Fitting a minibinder to a strand edge on a sensor histidine kinase

An exposed strand edge poses two chemical problems at once: its backbone needs hydrogen-bond partners, while the nonpolar side chains beside it need cover of the right size and shape. The target here, a sensor histidine kinase from Bradyrhizobium sp. SRL28, offered such an edge, flanked by helices and bordered by charged residues. All structures and binding outcomes described here were computed, and none was measured in an experiment.

The target sequence, possibly a single domain of the protein: ATLTNAQAALRWLSSQPPNLEEVRQTLDHIVNDAKRAGEVINQIRALIKKAPARKDSIDVNNTILDVIALIRSEVLRHGVSLQTDLATGLPLIKGDHVELQQVILNLILNAVEAMSCVDEEARELRISTNTDTSNGVLFAARDTGPGLDPT

The starting design, a minibinder of 68 residues: SININPDGFEEFDEEYGLHYDLEHMRLLVIGENERLLFLFPEEPTEEQVEAAIERAREIYEEAVAEAQ

The predicted pose of the binder on its target:
Amino acid sequence: ATLTNAQAALRWLSSQPPNLEEVRQTLDHIVNDAKRAGEVINQIRALIKKAPARKDSIDVNNTILDVIALIRSEVLRHGVSLQTDLATGLPLIKGDHVELQQVILNLILNAVEAMSCVDEEARELRISTNTDTSNGVLFAARDTGPGLDPT
Amino acid sequence: SININPDGFEEFDEEYGLHYDLEHMRLLVIGENERLLFLFPEEPTEEQVEAAIERAREIYEEAVAEAQ
Repeated sequence: ATLTNAQAALRWLSSQPPNLEEVRQTLDHIVNDAKRAGEVINQIRALIKKAPARKDSIDVNNTILDVIALIRSEVLRHGVSLQTDLATGLPLIKGDHVELQQVILNLILNAVEAMSCVDEEARELRISTNTDTSNGVLFAARDTGPGLDPT
Repeated sequence: SININPDGFEEFDEEYGLHYDLEHMRLLVIGENERLLFLFPEEPTEEQVEAAIERAREIYEEAVAEAQ
């Protein structure tokens, strides 16, 4: 979004005559985005400082497989094709295995419900894990639903 | 709109769907067709959280660009 806004501002400035109102509006949008990003990071910093120490080491892929085994029949009942792409060699994470199961279960069930309005032959849920640049694990649940539009 | 606010997460950036789990050091990002959960092996540094947020923004913007 920021790159797109910067490109738009350059186009407005290059117009004949320059559209200075649109340049100002675009620049305000960029400034507000930067301020919001800084505020988000500060909020996360405050939450991290309050987080309690985690005690259990968790193999995320095993947790995911346990959840899939638990919900396989429900996913199939909804006509959802489930695909997995679980990376090997992931770092262990600290946390509570049961609570992580609950989070993953909720994410999967929400994805399944989001596809209820899609034709059954088009319902697909892809679950993947990867190591990310944050030295942690990235879990992703991707669906073929209409999307999570906040409107 | 579908309610996607799992137990234990606080929303702190609605535009990007950013949620943080105070007790489990997790970052949850909710996109249109994607649910991303970043899990840290230990308490993350500010730099690690910033990198995860930037990665989430990249994934979201790539998805939007491909939809156009």

In the starting model, the binder's fourth strand paired with the target's edge. Binder Arg35, Leu37 and Leu39 made backbone hydrogen bonds with target Ala141, Phe139 and Val137, respectively, and their side chains reached toward the neighbouring helical surface. Each candidate was made from the running best, initially this design, and compared with it.

The first candidate, F38L+L39E, gave a predicted loss. On the pairing strand, binder Phe38 had rested against target Leu138, and binder Leu39 had nestled among target Val60, Ile93 and Leu100. The candidate could not be placed reliably on the target. Burying a carboxylate among nonpolar groups was a likely cost, although the lost aromatic ring may also have mattered.

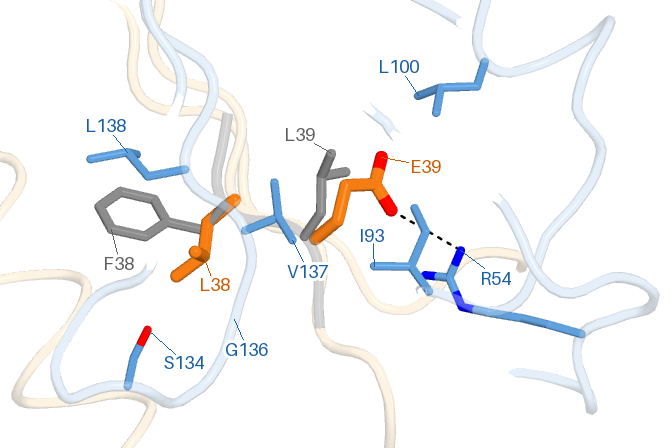
The binder's L39E and F38L changes, with old side chains in gray, new ones in orange and target residues, including Ile93, Leu100 and Leu138, in blue. Only one of the repeated predictions is pictured each time, with dashes for its possible hydrogen bonds; the description keeps to bonds found in a majority of the models.

E46T+A51R+I53V left predicted affinity about the same and was not kept. All three changes lay in the binder's helix, where positions 46 and 53 had no lasting contact before or after. Binder Ala51 had grazed target Thr133, and arginine merely brushed Thr133 and Ser134. The binder shifted and its Leu36 met target Leu138, with no evident benefit.

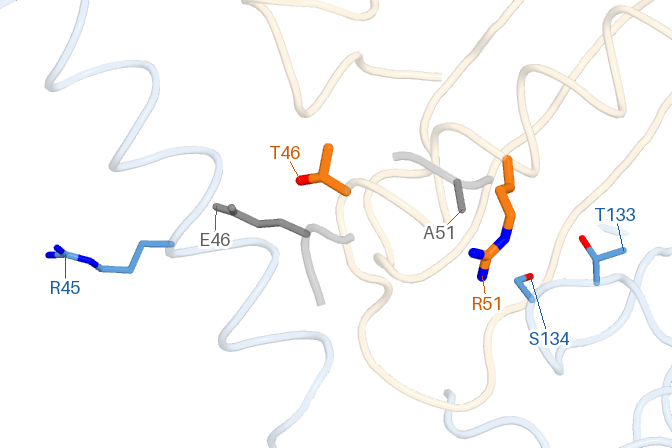
The binder's E46T and A51R changes, with target Arg45, Thr133 and Ser134.

L18K+L37Y+I59L was expected to be a weaker binder. Binder Leu37 had fitted against target Val103, Leu107 and Phe139, whereas binder Leu18 had no stable contact and Ile59 only marginal ones. No dependable bound structure emerged. Tyrosine may have been too bulky or polar for the space, but its effect was not isolated.

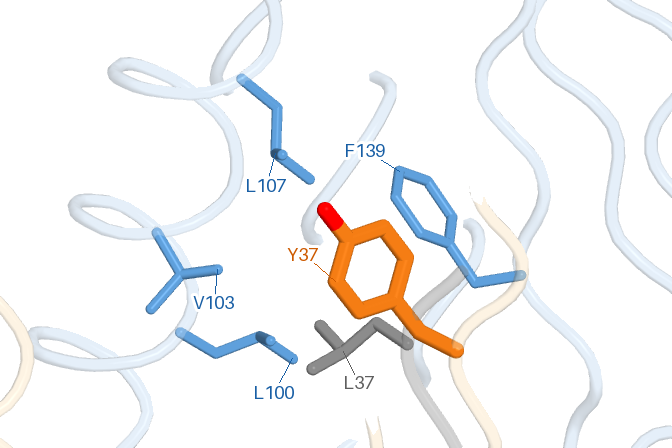
The binder's L37Y change, with target Leu100, Val103, Leu107 and Phe139.

A predicted loss came with I4P+E23T+F40M. In the binder's loops, Ile4 had leaned on target Asn110 and Phe40 on target Ser134. As the binder moved, proline kept only a glancing contact and methionine none, while position 23 stayed unengaged. Poorer packing at the margins of the interface was a plausible cause.

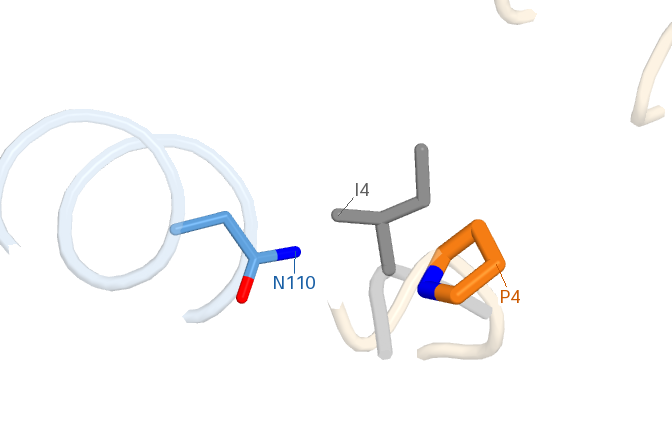
The I4P change beside target Asn110, with the old binder laid onto the new pose.

With E46P+E61N, predicted binding was essentially unchanged. Neither of these binder helix positions held a steady contact in either form, which probably explained the tolerance, even though the binder's placement shifted. The starting design remained the running best.

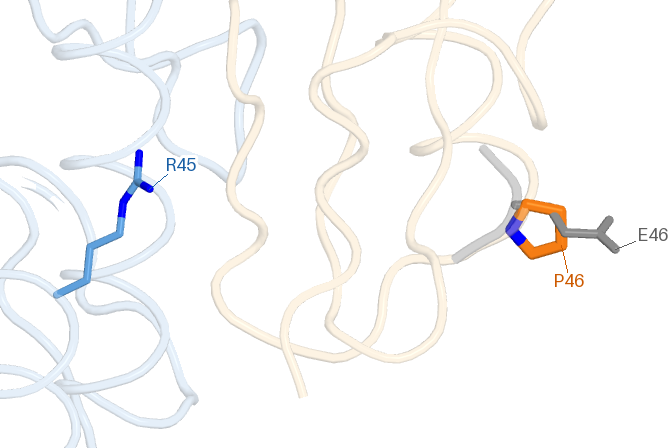
The binder's E46P change, with target Arg45.

I2V+E15D+L37H was expected to reduce affinity sharply, and no reliable complex was obtained. The changes at binder positions 2 and 15 were conservative and affected loop residues without steady contacts. Suspicion therefore fell on position 37, where a polar imidazole would replace leucine against target Val103, Leu107 and Phe139, side chains that offer it no hydrogen-bond partner.

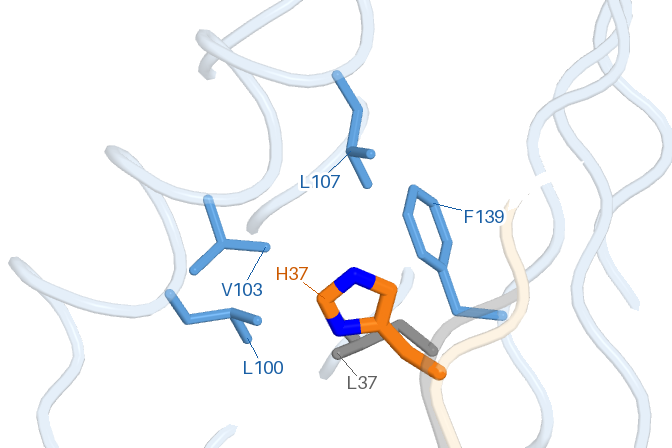
The binder's L37H change, with target Leu100, Val103, Leu107 and Phe139.

S1G+L22M made no appreciable difference to predicted affinity and was set aside. Binder position 1 stayed free, but Met22 on the second strand reached target Leu47, which leucine had not. Binder Phe12, Tyr20 and Leu36 also gained packing, while binder Arg35 lost target Asn110 and binder Phe40 lost target Ser134. These gains and losses may have cancelled.

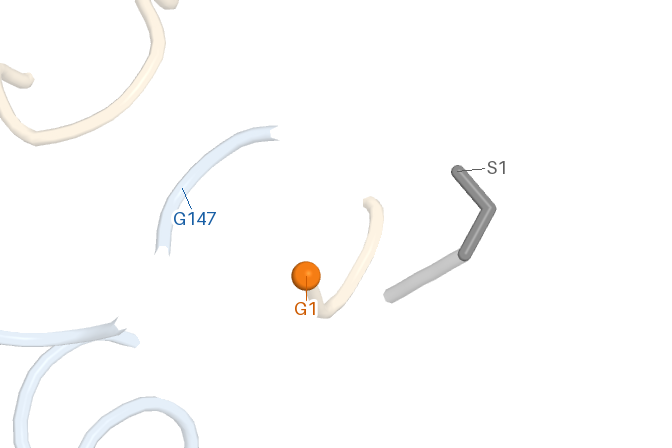
The S1G change and target Gly147, with the old binder laid onto the new pose.

For H24K+L39Y+E50M, the outcome was a predicted loss. Binder His24 had hydrogen-bonded to target Glu99, binder Leu39 had occupied the nonpolar pocket, and binder Glu50 had no regular partner. The new binding geometry was uncertain. Tyrosine might have crowded target Val60, Ile93 and Leu100, or lysine might have failed to reproduce the histidine's contact despite its complementary charge.

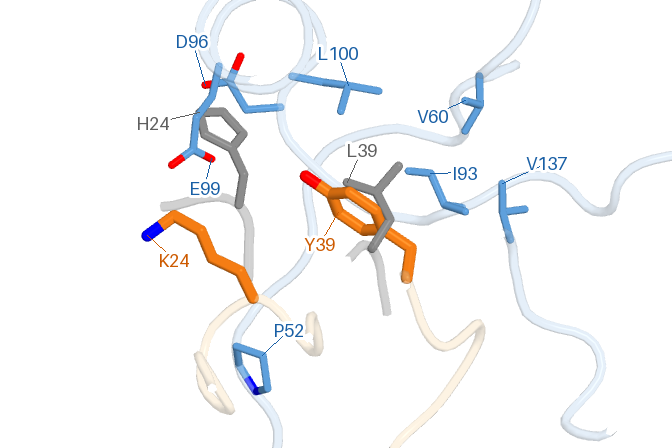
The binder's L39Y and H24K changes, with target Val60, Ile93, Glu99 and Leu100.

F12L+I59L was expected to bind about as well as the running best, which stayed in place. Binder position 12 made no steady contact either way. Binder Leu59 still skimmed target Leu138 but no longer Arg142, and binder Phe40 left target Ser134. This tolerance suggested that I59L had not driven the earlier predicted loss with L18K and L37Y.

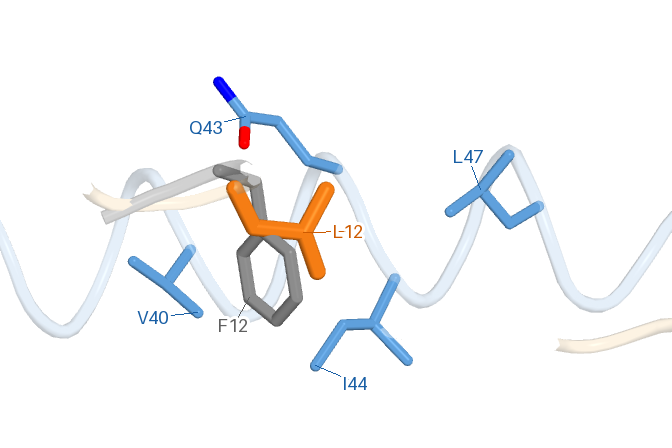
The binder's F12L change, with target Val40, Gln43, Ile44 and Leu47.

I2L+P41K gave a predicted gain and became the running best. Binder position 2 remained unengaged. Just past the pairing strand, binder Pro41 had only rested against target Asn135, whereas Lys41 added a backbone-to-backbone hydrogen bond. Binder Phe40 and Glu42 also engaged Asn135, and binder Phe38 reached target Thr133, although contacts with target Gly147 and Ser134 were lost. Proline restricts the backbone and lacks an amide hydrogen, so its removal may have helped extend the pairing, whatever lysine's charge contributed.

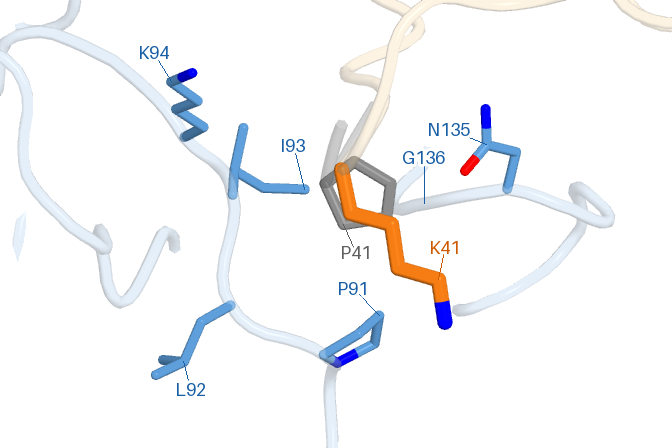
The binder's P41K change, with target Pro91, Ile93, Asn135 and Gly136.

On this new background, R35Y+I59E was expected to reduce affinity. Binder Arg35 had combined packing against target Leu107 and Ala111 with a salt bridge to Asp143. Tyrosine kept the backbone bond and the Leu107 contact but lost the others. Binder Glu59 also gave up isoleucine's faint contacts, and the binder shifted. Arginine's nonpolar stem and charged tip probably suited this mixed surface better than a neutral ring.

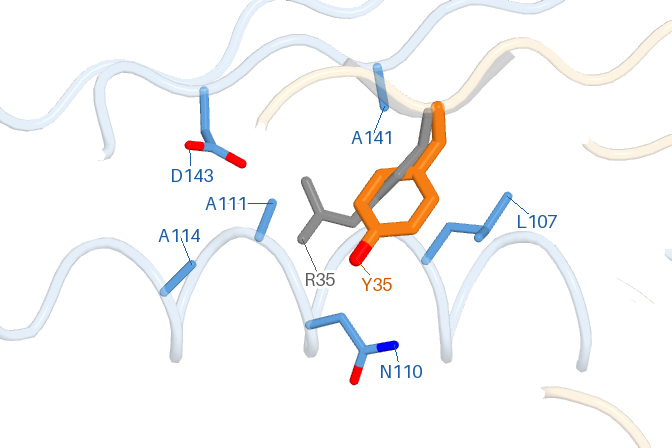
The binder's R35Y change, with target Leu107, Ala111, Ala141 and Asp143.

L39Y+E42K produced a large predicted loss, with no trustworthy placement on the target. Binder Glu42 had shared a backbone hydrogen bond with target Asn135, and its charge reversal may have contributed. However, both candidates carrying Tyr39 had now fared poorly with different accompanying changes, suggesting that the pocket of target Val60, Ile93 and Leu100 could not readily hold a phenol ring.

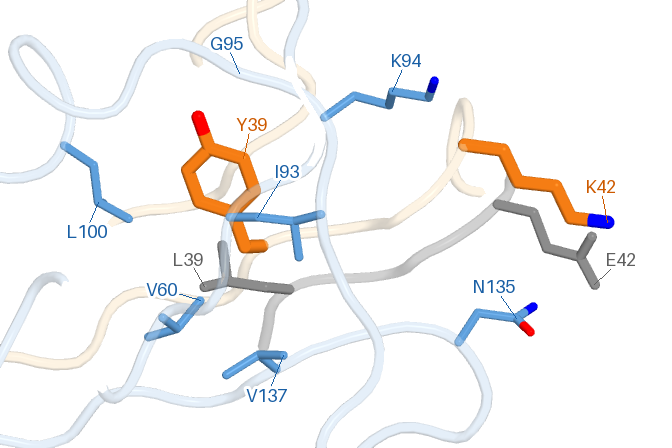
The binder's L39Y and E42K changes, with target Val60, Ile93, Lys94, Leu100 and Asn135.

I4L+I59A was expected to be a much weaker binder. Light contacts vanished between binder position 4 and target Asn110, and between binder position 59 and target Leu138 and Arg142. Elsewhere, binder Arg26 lost its salt bridge to target Glu99, and binder Phe38 and Phe40 lost some packing. The changed residues' own contacts hardly explained so large an effect; perhaps alanine loosened the binder's core.

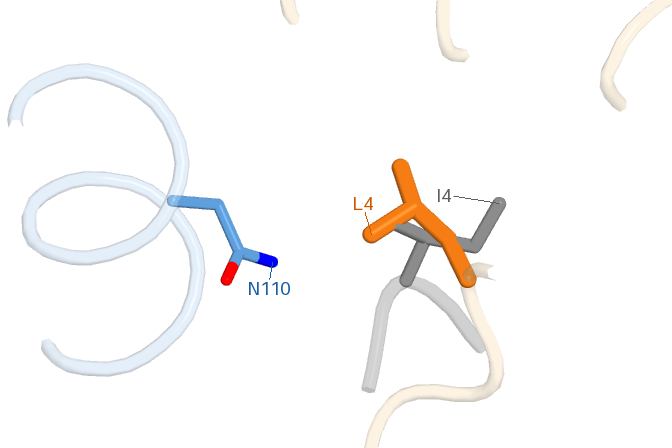
The binder's I4L change, with target Asn110.

A large predicted loss followed R26V+L37F+R55L, and the complex could not be modelled with confidence. In the running best, binder Arg26 and Arg55 formed salt bridges with target Glu99 and Asp132, which nonpolar replacements could not retain. Phenylalanine may also have overfilled the space beside target Leu107 and Phe139. Any of the three could have been responsible.

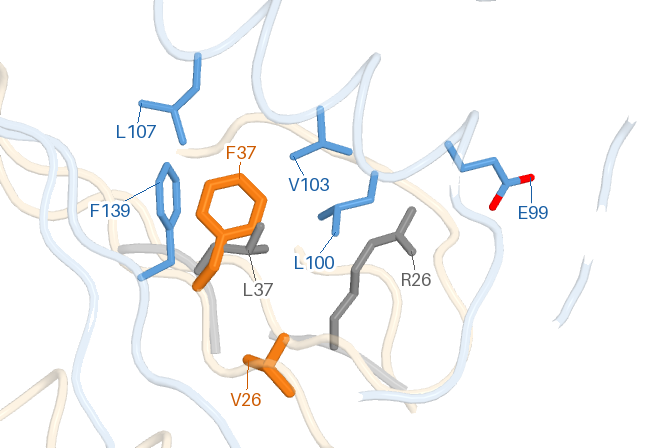
The binder's L37F and R26V changes, with target Glu99, Val103, Leu107 and Phe139.

D21L+M25G+E34M was expected to enhance affinity greatly, and all three changes were carried forward. On the binder's second strand, Asp21 had sat near target Glu99, a like charge. Leu21 instead lay against target Arg45 and Ile48. Binder position 25 remained without steady contact, and Met34 only brushed target Arg142 and its neighbours, where glutamate had packed. The binder shifted, its Glu10 forming a salt bridge with target Arg45 while its His19 and Glu23 met target Ile41 and Ile48, respectively. Some older packing disappeared, including that of binder Leu37 against target Leu107. Trading repulsion for nonpolar contact plausibly drew the binder onto this helix, although glycine's flexibility or Met34 could have helped.

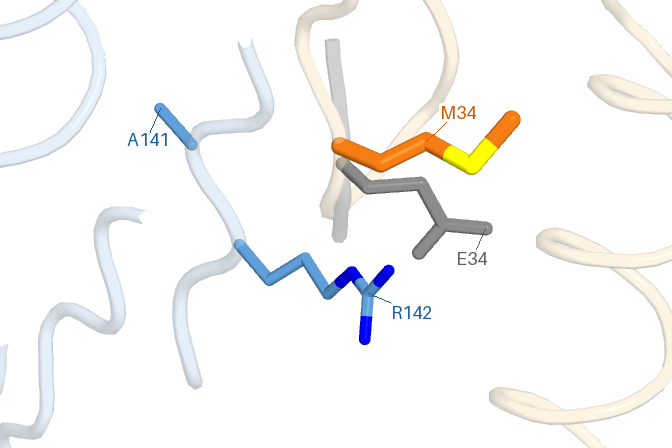
The E34M change beside target Ala141 and Arg142, with the old binder laid onto the new pose.

H24L+L37G+F38N was expected to be a far weaker binder and yielded no credible bound arrangement. Binder His24 had by now settled along the target loop from Lys49 to Pro52, hydrogen-bonding to its backbone as a leucine side chain could not. The other changes removed nonpolar cover from target Phe139 and Leu138, and glycine may have destabilized the pairing strand.

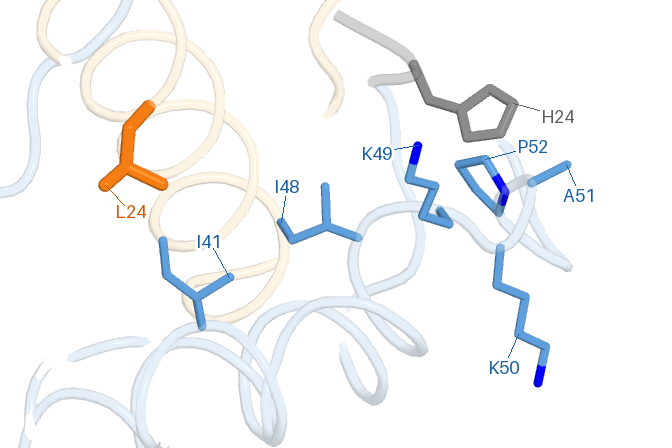
The binder's H24L change with target Lys49, Lys50, Ala51 and Pro52, the candidate laid onto the earlier design's pose.

The overall best design carried I2L+D21L+M25G+E34M+P41K, a large predicted gain over the start, with a confidently modelled interface.

Its sequence: SLNINPDGFEEFDEEYGLHYLLEHGRLLVIGENMRLLFLFKEEPTEEQVEAAIERAREIYEEAVAEAQ

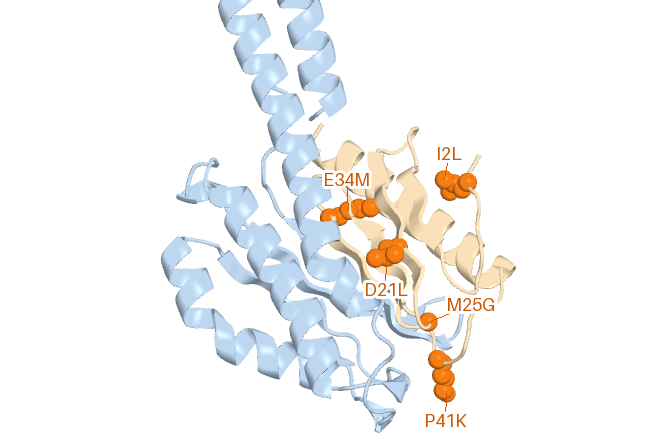
The whole final complex, with the target in pale blue, the binder in pale orange and side chains that differ from the start as orange spheres.

The predictions favored a binder strand paired with target Val137, Phe139 and Ala141. Along it, they favored Arg35 to bridge to target Asp143, leucine at 37 against target Phe139, and leucine at 39 among target Val60, Ile93 and Leu100, with nonpolar Leu36 and Phe38 between them. Lysine was preferred to proline at binder position 41, possibly for backbone freedom, although in the final model it lay against target Pro91 rather than bonding to Asn135.

They also favored a second surface against the target helix bearing Ile41, Arg45 and Ile48: a nonpolar side chain at binder position 21, acidic Glu10 and Glu23 facing target Arg45 and Lys49, and binder His24 and Arg26 hydrogen-bonding to the nearby target backbone. Because changes always came in groups, these preferences remained inferences. The choices to avoid appeared to be rings or glycine at binder position 37, glutamate or tyrosine at 39, an acid at 21, removal of the interface arginines, and a small or charged residue at 59.